User: What is the target, and where does the binder sit on it?

Expert: It is a GAF domain-containing protein, possibly just one domain of a longer chain. The site is made largely of loops, bordered by helix and strand, and mixes acidic side chains with nonpolar ones. Every structure and binding outcome discussed here comes from computation rather than experiment.

User: The binder is a 74-residue minibinder, and these are the sequences.

Target: MNKEKNYKLLLKQAGSLLQGEHDLIANMSNISALLFNGLPEVSYAGFYRFQEQELILGPFQGPVACMHIQLGKGVCGKAAETGQIQIVPNVHEFSGHIACDANTNSEIVVPIIHNKKLLAVLDLDSNDFARFDQIDAEYLQKIADLVSK

Starting binder: RDLTREELEALVERAAAAVAAADEHHHLHGRPLIERLMSRTFQLVQAELRRRGNYSREMGRRAYEISKEYYARQ

Predicted complex (target, then binder):
Amino acid sequence: MNKEKNYKLLLKQAGSLLQGEHDLIANMSNISALLFNGLPEVSYAGFYRFQEQELILGPFQGPVACMHIQLGKGVCGKAAETGQIQIVPNVHEFSGHIACDANTNSEIVVPIIHNKKLLAVLDLDSNDFARFDQIDAEYLQKIADLVSK
Amino acid sequence: RDLTREELEALVERAAAAVAAADEHHHLHGRPLIERLMSRTFQLVQAELRRRGNYSREMGRRAYEISKEYYARQ
Repeated sequence: MNKEKNYKLLLKQAGSLLQGEHDLIANMSNISALLFNGLPEVSYAGFYRFQEQELILGPFQGPVACMHIQLGKGVCGKAAETGQIQIVPNVHEFSGHIACDANTNSEIVVPIIHNKKLLAVLDLDSNDFARFDQIDAEYLQKIADLVSK
Repeated sequence: RDLTREELEALVERAAAAVAAADEHHHLHGRPLIERLMSRTFQLVQAELRRRGNYSREMGRRAYEISKEYYARQ
């Protein structure tokens, strides 16, 4: 399957799925399910919500996860702190990695910023090394933008 | 049974050749392009390891290091 073609389909599905729905939890829940089921070799897809200067576990699909993540800690905390997408091909080489799932080998985290404020991060894990690249980042950013609107 | 380093290198080289022939990343350049090529290559290698029954986290880690070395020379 061509990765870009699959993402274009997922983006269209996400747009249709979220149309007319404004509840953040509902939208995050459906997007987590869509990504988890629609992307090959993804072992976790979910959100952390930014509240009270930390990340708190939001809707997700996959194994049990860390419930609280401090800014600057782990891949999620780094994405939240910098406001930049983090593509980590080997989490074991990432300084300060927090191993919420011991089977995770690669990760991508997309910060969700609305009106210049951090709202959440979208977090995807894989048991494969180097699963995520710039194509994932481009499309996951577009899908994340739908959630913030 | 674990593959030797030479067997893993051969898998990486074959996968990398297949990725290079596919011509699927027209707008990427520089580091983003290398990361895309490596990710695709490693996905093919891991799929082949699973098909052969050789996949394990350690085999995956070894294959990843070899893929990284391969693309560092490109």

Each round mutates the parent, meaning the best design so far. The opening mutations are S39N/F42V, in binder helix 2. Ser39 hydrogen-bonds to the target's Ala130 backbone and touches Asp133, while Phe42 rests on target Phe129. How should the variant rank against the parent?

Expert: Above it in predicted binding, so it becomes the parent. Asn39 lies against target Pro89 and Ala130, and Val42 against Phe129 and Ala130. Binder Gln43 and Gln46 gain contacts with that same loop, while His27 and Leu28 lose theirs with a target helix. The smaller valine may let helix 2 settle closer, but neither mutation can be credited alone.

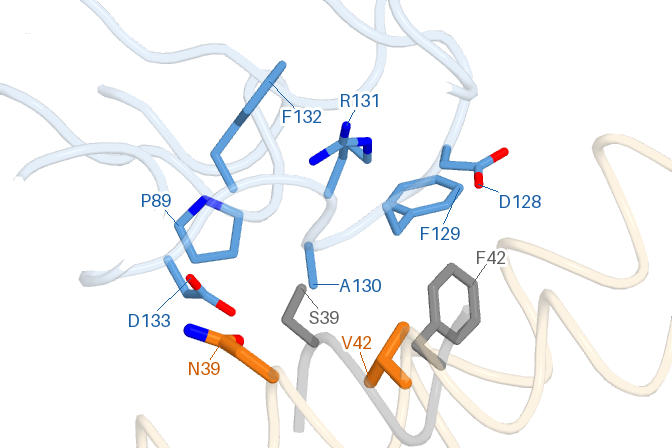
S39N/F42V near target Pro89, Phe129 and Ala130, with old side chains in gray, new ones in orange and target residues in blue. Here and below, any dashes link polar atoms that lie close in one sampled model; some don't hold up in repeat predictions, and the text doesn't count them.

User: Tyr55, in a binder loop, hydrogen-bonds to target Asp128. Is Y55L deleterious to binding?

Expert: No, it is predicted to be highly advantageous, and it is carried forward. Leu55 only grazes Asp128, so the contacts don't explain the gain. Possibly leucine suits the binder's own loop better.

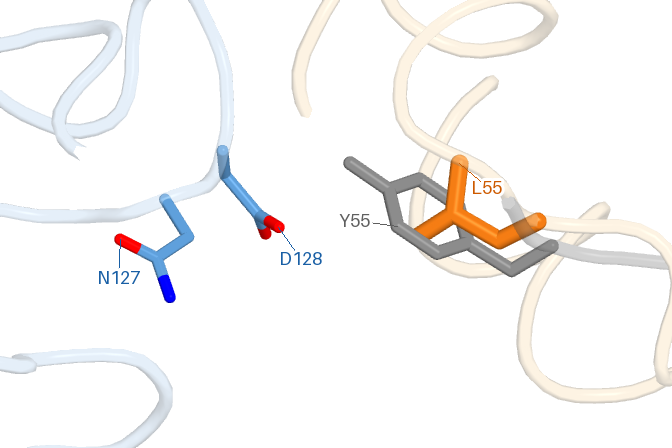
Y55L beside target Asn127 and Asp128.

User: Arg50, in binder helix 2, forms salt bridges with target Glu41 and Asp128. Arg57, in helix 3, hydrogen-bonds to target His92 and the Ala102 backbone. Evaluate R50I/R57F: better, worse or equivalent?

Expert: A far worse binder, by prediction. No reliable bound arrangement emerges. Both replacements swap a charged hydrogen-bond donor for hydrocarbon, which probably suits these polar partners poorly, though either could be responsible.

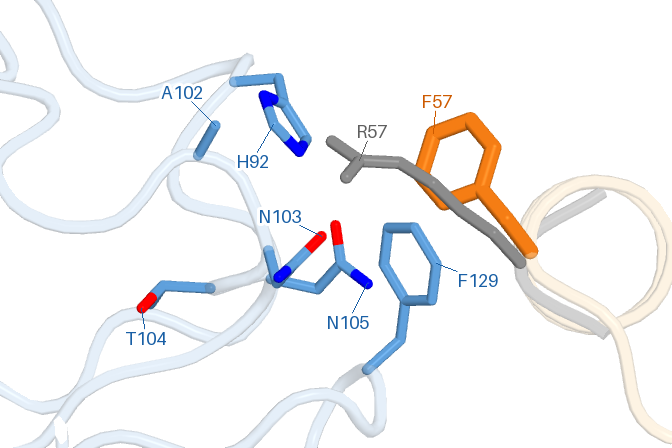
R57F, overlaid on the parent's pose, near target His92, Ala102 and Asn105.

User: Would binding be better or worse after R50L alone, at the arginine that bridges target Glu41 and Asp128?

Expert: Much worse, the prediction says, and again the binder cannot be placed with confidence. This isolates position 50. Leucine cannot pair with carboxylates, so the salt bridges probably anchor the complex, and their loss could account for the previous round too.

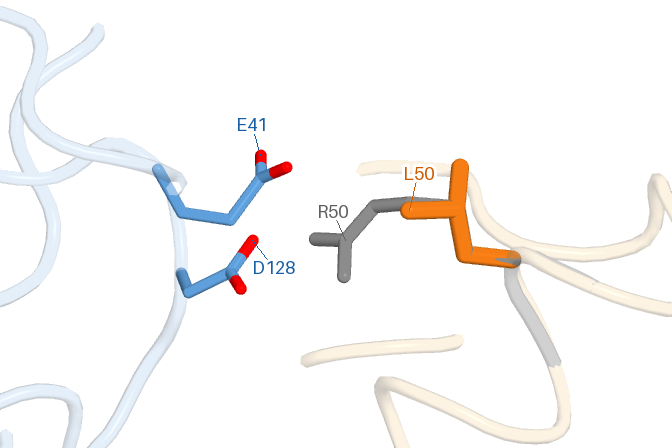
R50L, superimposed on the parent's pose, with target Glu41 and Asp128.

User: Tyr64, in binder helix 3, lies against target Pro89, Asn90, Glu93 and Phe129, and hydrogen-bonds to Glu93. Where does Y64I rank?

Expert: Far below the parent in modelled binding. Ile64 keeps Pro89 and Phe129 but no longer reaches Asn90 or Glu93. Tyrosine seems to fit because it offers a broad ring to the nonpolar residues and a hydroxyl to the acid.

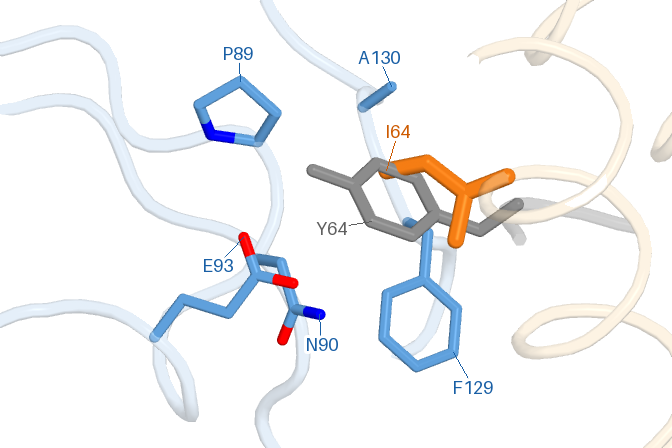
Y64I among target Pro89, Asn90, Glu93 and Phe129.

User: Gln46, in binder helix 2, touches target Asp128 and Phe129 and hydrogen-bonds to the Phe129 backbone. Arg61, in helix 3, leans on Phe129. Does Q46K/R61L harm binding?

Expert: Yes, the predicted harm is large, and no convincing complex forms. Lysine may be unable to reproduce the amide's fit against the backbone, but this round cannot separate it from Leu61.

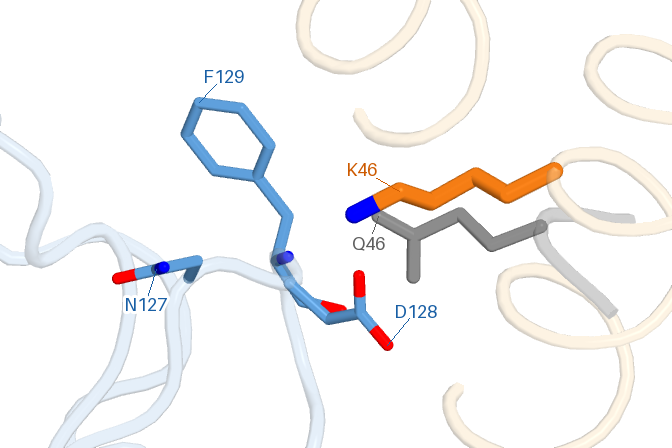
Q46K near target Asn127, Asp128 and Phe129.

User: Binder Val42 sits on target Phe129 and Ala130, and binder Arg57 bonds to His92 and the Ala102 backbone. Is V42W/R57T better, worse or equivalent?

Expert: Far worse in the prediction, with no dependable placement. Tryptophan may be too bulky where valine fits, and threonine is probably too short to reach the arginine's partners. Their shares of the loss are unknown.

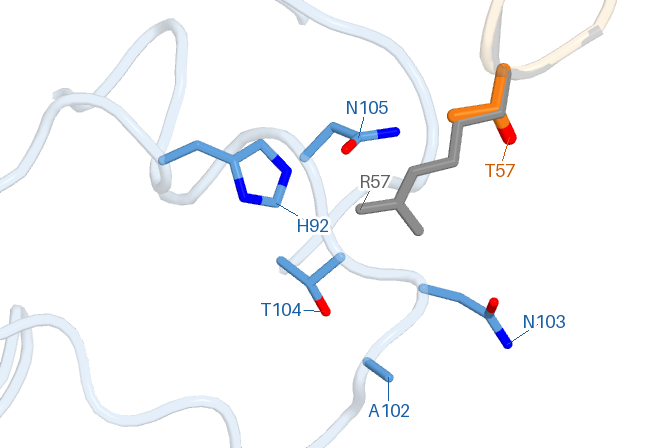
R57T, laid over the parent's pose, near target His92, Ala102 and Asn105.

User: Binder Arg61 and Tyr64 both contact target Phe129, and Tyr64 also reaches Pro89, Asn90 and Glu93. Would R61Y/Y64E bind better or worse?

Expert: Much worse, as modelled. The binder shifts, and neither new residue keeps a consistent hold on the target. Glu64 removes the ring and would put a negative charge near Glu93, a plausible cause, although Tyr61 may contribute.

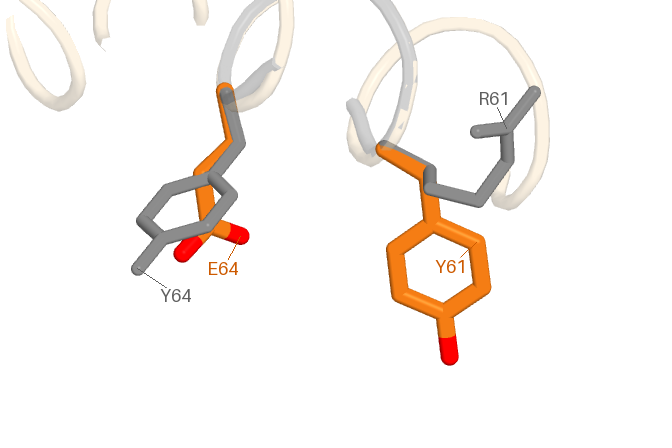
R61Y/Y64E with the old binder overlaid on the new pose, where no target residue is near enough to draw.

User: Lys68, in binder helix 3, makes a salt bridge with target Glu93. How does K68Q compare with the parent?

Expert: About level in predicted binding, so the parent stays. Gln68 hardly meets Glu93, and binder Tyr64 loses its packing against that residue. This salt bridge appears dispensable, unlike those of Arg50, perhaps because it lies at the edge of the interface.

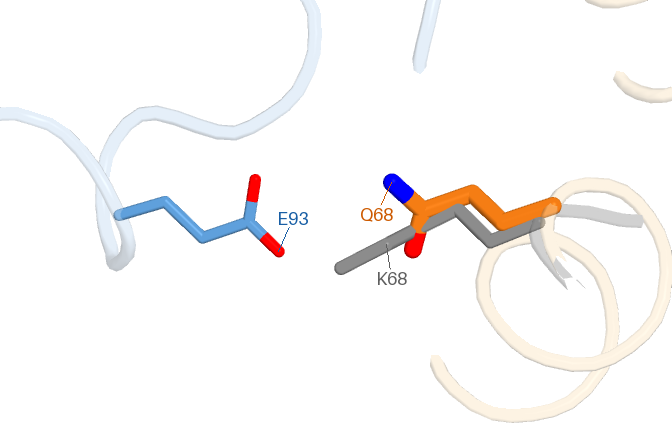
K68Q beside target Glu93.

User: Is R50Y/Y64W deleterious? It replaces the binder's arginine at target Glu41 and Asp128, and its tyrosine at Pro89, Asn90, Glu93 and Phe129.

Expert: Yes, strongly so by prediction, and the docking is unreliable. Losing the charge at 50 could be enough, as R50L suggests, so this says little about tryptophan at 64.

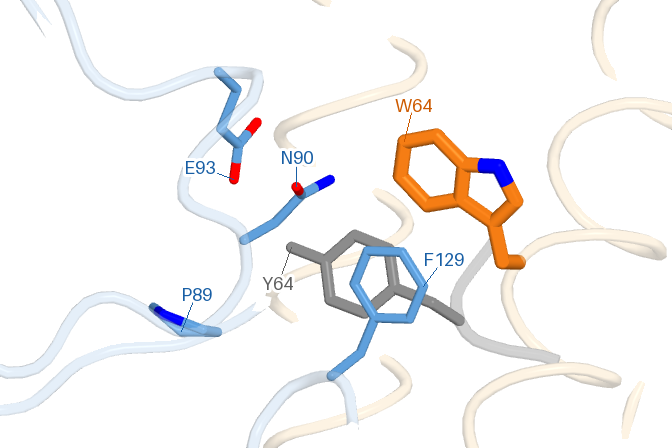
Y64W with target Pro89, Asn90, Glu93 and Phe129.

User: In the parent, Asn39 touches target Ala130, and Arg57 hydrogen-bonds to target His92 and the Ala102 backbone. How do you evaluate N39D/R57M?

Expert: As roughly equivalent in computed binding, and it is not kept. Asp39 meets target Pro89 and Ala130, while Met57 rests on Asn103. Unless the mutations offset each other, Arg57's hydrogen bonds are not essential. That casts more suspicion on Ile50 and Trp42 in the earlier pairs, without clearing Phe57 or Thr57.

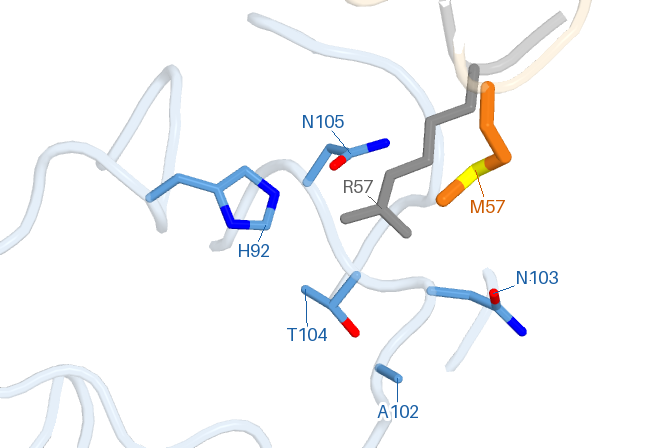
R57M near target His92, Ala102 and Asn103.

User: Binder Gln46 touches target Asp128 and Phe129 and bonds to the latter's backbone. Gly60, in helix 3, just brushes Phe129. Better or worse after Q46M/G60I?

Expert: Worse, according to the model. The binder takes a different pose, with Met46 on target Asn103 and Asn105, and Ile60 on His92. Losing the backbone hydrogen bond, adding bulk beside Phe129, or both could have displaced it.

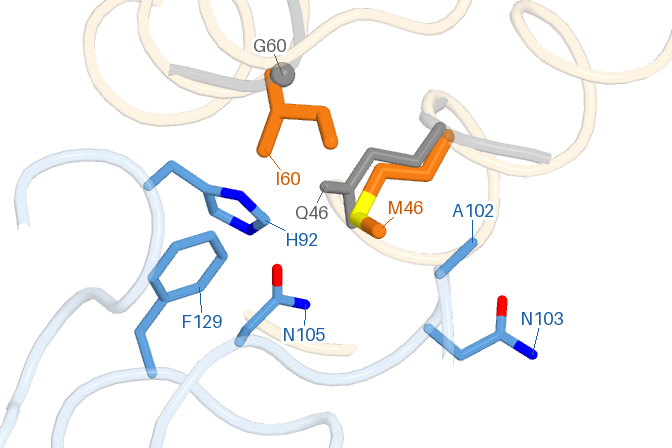
Q46M/G60I near target His92, Asn103, Asn105 and Phe129, with the old binder superimposed on the new pose.

User: Gln43, in binder helix 2, hydrogen-bonds to the backbone of target Ala130 and Arg131 and lies against Arg131. Arg50 pairs with target Glu41 and Asp128. How should Q43E/R50Q rank?

Expert: Far below the parent in expected binding. Neither new side chain stays in contact, and binder Tyr64 loses Glu93. Glutamate lacks the amide's hydrogen-bond donor, and glutamine lacks arginine's charge. Since changing 50 alone can be so costly, the effect of Glu43 remains uncertain.

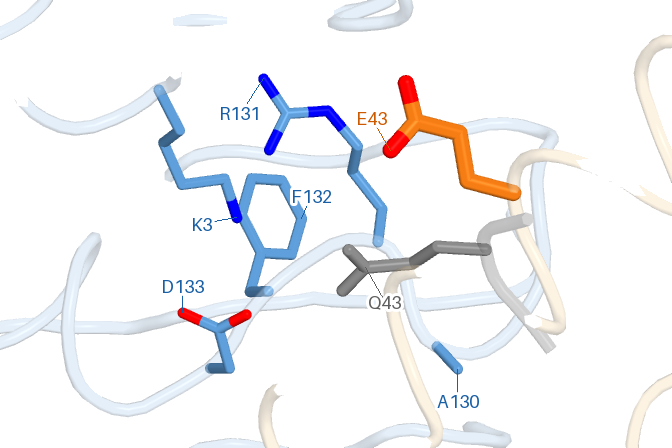
Q43E near target Ala130, Arg131 and Asp133.

User: Binder Asn39 rests on target Ala130, and Tyr70, in helix 3, has no lasting target contact. Is N39Q/Y70L harmful?

Expert: No, it is predicted to be about neutral, and the parent is unchanged. Gln39 touches target Asp133 instead, and Leu70 makes no stable contact either. Together with the Asp39 variant, this suggests that position 39 accepts several polar side chains.

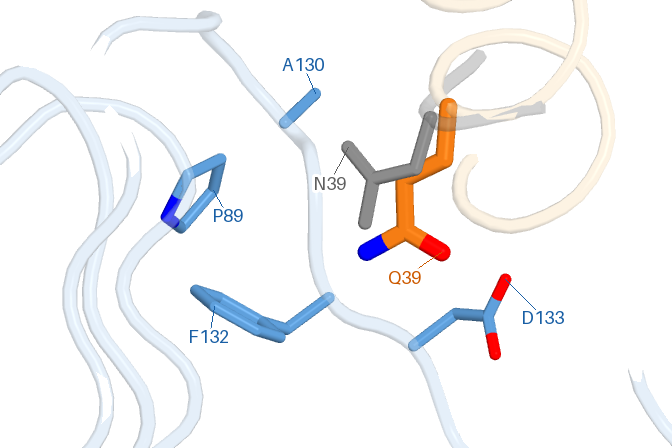
N39Q among target Pro89, Ala130, Phe132 and Asp133.

User: Q46H/R61K changes the binder's glutamine at target Asp128 and the Phe129 backbone, and its arginine on Phe129. Better, worse or equivalent?

Expert: A much worse binder in the prediction. His46 still touches Asp128 and Phe129, and Lys61 still touches Phe129, but the backbone hydrogen bond from 46 is gone. Every variant lacking it has fallen behind, which suggests it matters, though each carries another mutation.

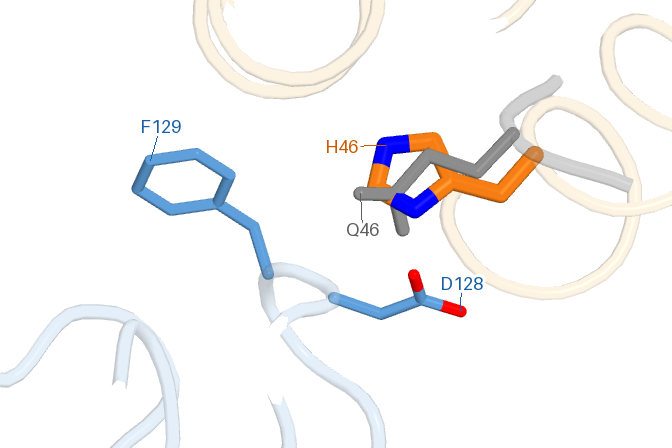
Q46H against target Asp128 and Phe129.

User: Arg36, in binder helix 2, only skims target Ile135 in this parent, and Arg61 leans on target Phe129. Would R36Y/R61L bind better or worse?

Expert: Far better, as predicted, and it becomes the parent. Tyr36 lies against target Asp133 and Ile135, and Leu61 against Phe129. Binder His27 regains its hydrogen bond to Glu138, Leu28 returns to Gln134, and Asn39 bonds to the Phe132 backbone. A ring and a leucine plausibly cover Ile135 and Phe129 better than arginines do, but neither is isolated. Leu61's presence here points to Lys46 as the likelier problem in Q46K/R61L.

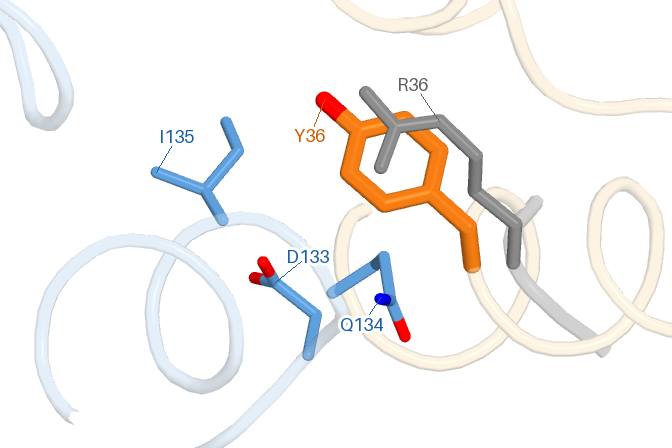
R36Y beside target Asp133, Gln134 and Ile135.

User: Binder Gln43 now hydrogen-bonds to target Lys3 and Asp133 as well as the Ala130 and Arg131 backbone. Gly60 scarcely touches target Phe129. Where does Q43R/G60D rank?

Expert: Far below the parent in modelled binding. Arg43 forms salt bridges with target Glu41 and Asp128 but sits near the positive Arg131. Asp60 bonds to the Phe129 backbone but lies near the negative Asp128. Binder Val42 and Gln46 lose their packing on Phe129. The new bonds apparently cannot repay the like charges and the disturbed fit.

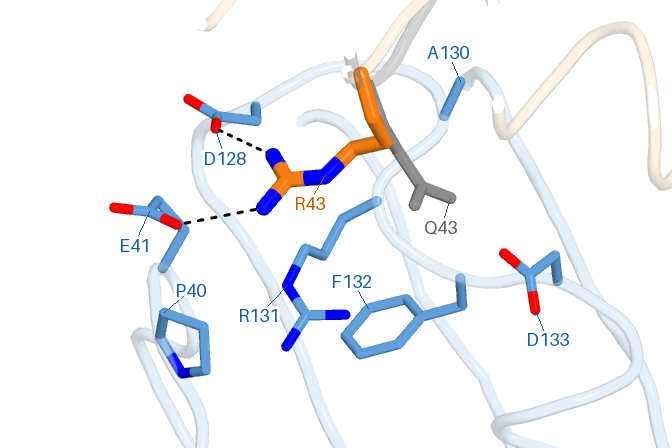
Q43R near target Glu41, Asp128 and Arg131.

User: Binder Arg57 now bonds to target His92 and Asn105 and touches Phe129. Tyr64 still covers target Pro89, Asn90 and Phe129 and bonds to Glu93. Is R57Y/Y64V deleterious?

Expert: Yes, the computed loss is large. Tyr57 rests on Asn105 and Phe129, Val64 keeps only Phe129, and binder Val42 loses it. The resemblance to Y64I makes the short side chain at 64 the likelier cause.

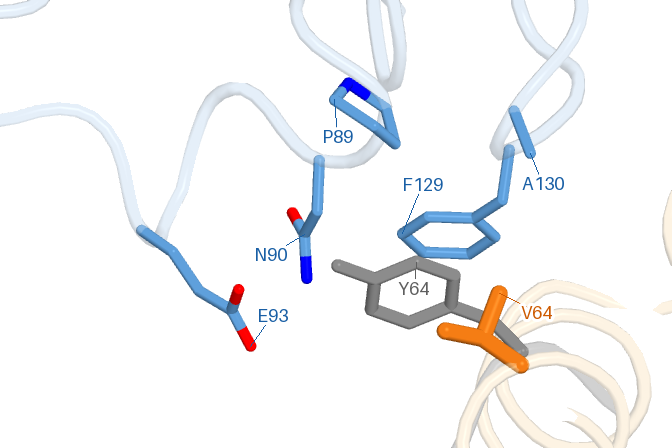
Y64V with target Pro89, Asn90, Glu93 and Phe129.

User: Binder Gln43 bonds to target Lys3, Asp133 and the Ala130 and Arg131 backbone, and Lys68 pairs with target Glu93. Evaluate Q43L/K68R.

Expert: A far worse binder, by prediction. Leu43 touches Arg131 but makes no hydrogen bonds, and binder Arg40 loses contact with Asp133. Arg68 keeps the salt bridge, and position 68 tolerated glutamine earlier, so losing the amide at 43 is the probable reason.

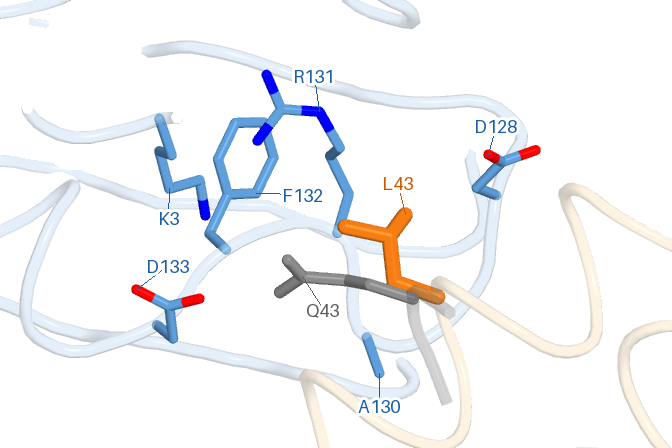
Q43L near target Lys3, Ala130, Arg131 and Asp133.

User: Which design comes out best overall?

Expert: The one carrying R36Y/S39N/F42V/Y55L/R61L. It is predicted to bind far better than the starting design, with a confidently modelled interface.

Final binder: RDLTREELEALVERAAAAVAAADEHHHLHGRPLIEYLMNRTVQLVQAELRRRGNLSREMGLRAYEISKEYYARQ

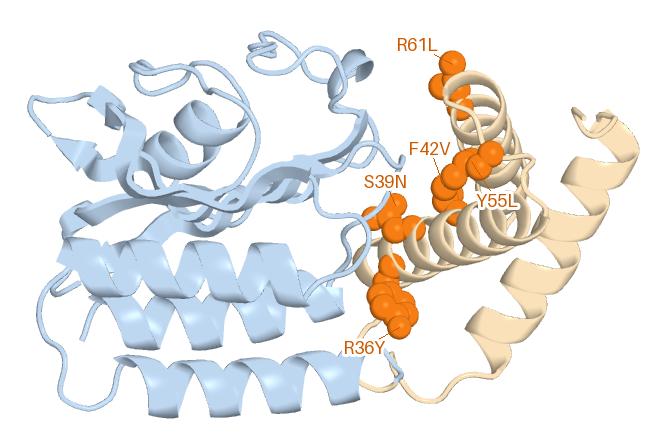
The whole final complex, with the target in pale blue, the binder in pale orange and side chains that differ from the start as orange spheres.

User: What does this target want from a binder?

Expert: The predictions favor a close fit along the target loop from Asp128 to Asp133. The clearest needs, each supported by a single mutation, are a positive Arg50 facing target Glu41 and Asp128, and Tyr64 spanning target Pro89, Phe129 and Glu93. Binder Gln43 and Gln46 seem to supply well-placed amides for the loop's backbone, though that evidence comes from paired mutations.

Around those, the favored design has Val42 and Leu61 on target Phe129 and Tyr36 on target Ile135, each introduced alongside another change. Leucine beats tyrosine at binder position 55, for reasons the contacts leave open. Position 39 appears to accept various polar residues, 57 can take methionine, and 68 can do without its charge.

The predictions argue against uncharged residues at 50, shorter aliphatic or acidic ones at 64, and replacing either glutamine. More tentatively, they discourage tryptophan at 42 and adding bulk or negative charge at Gly60.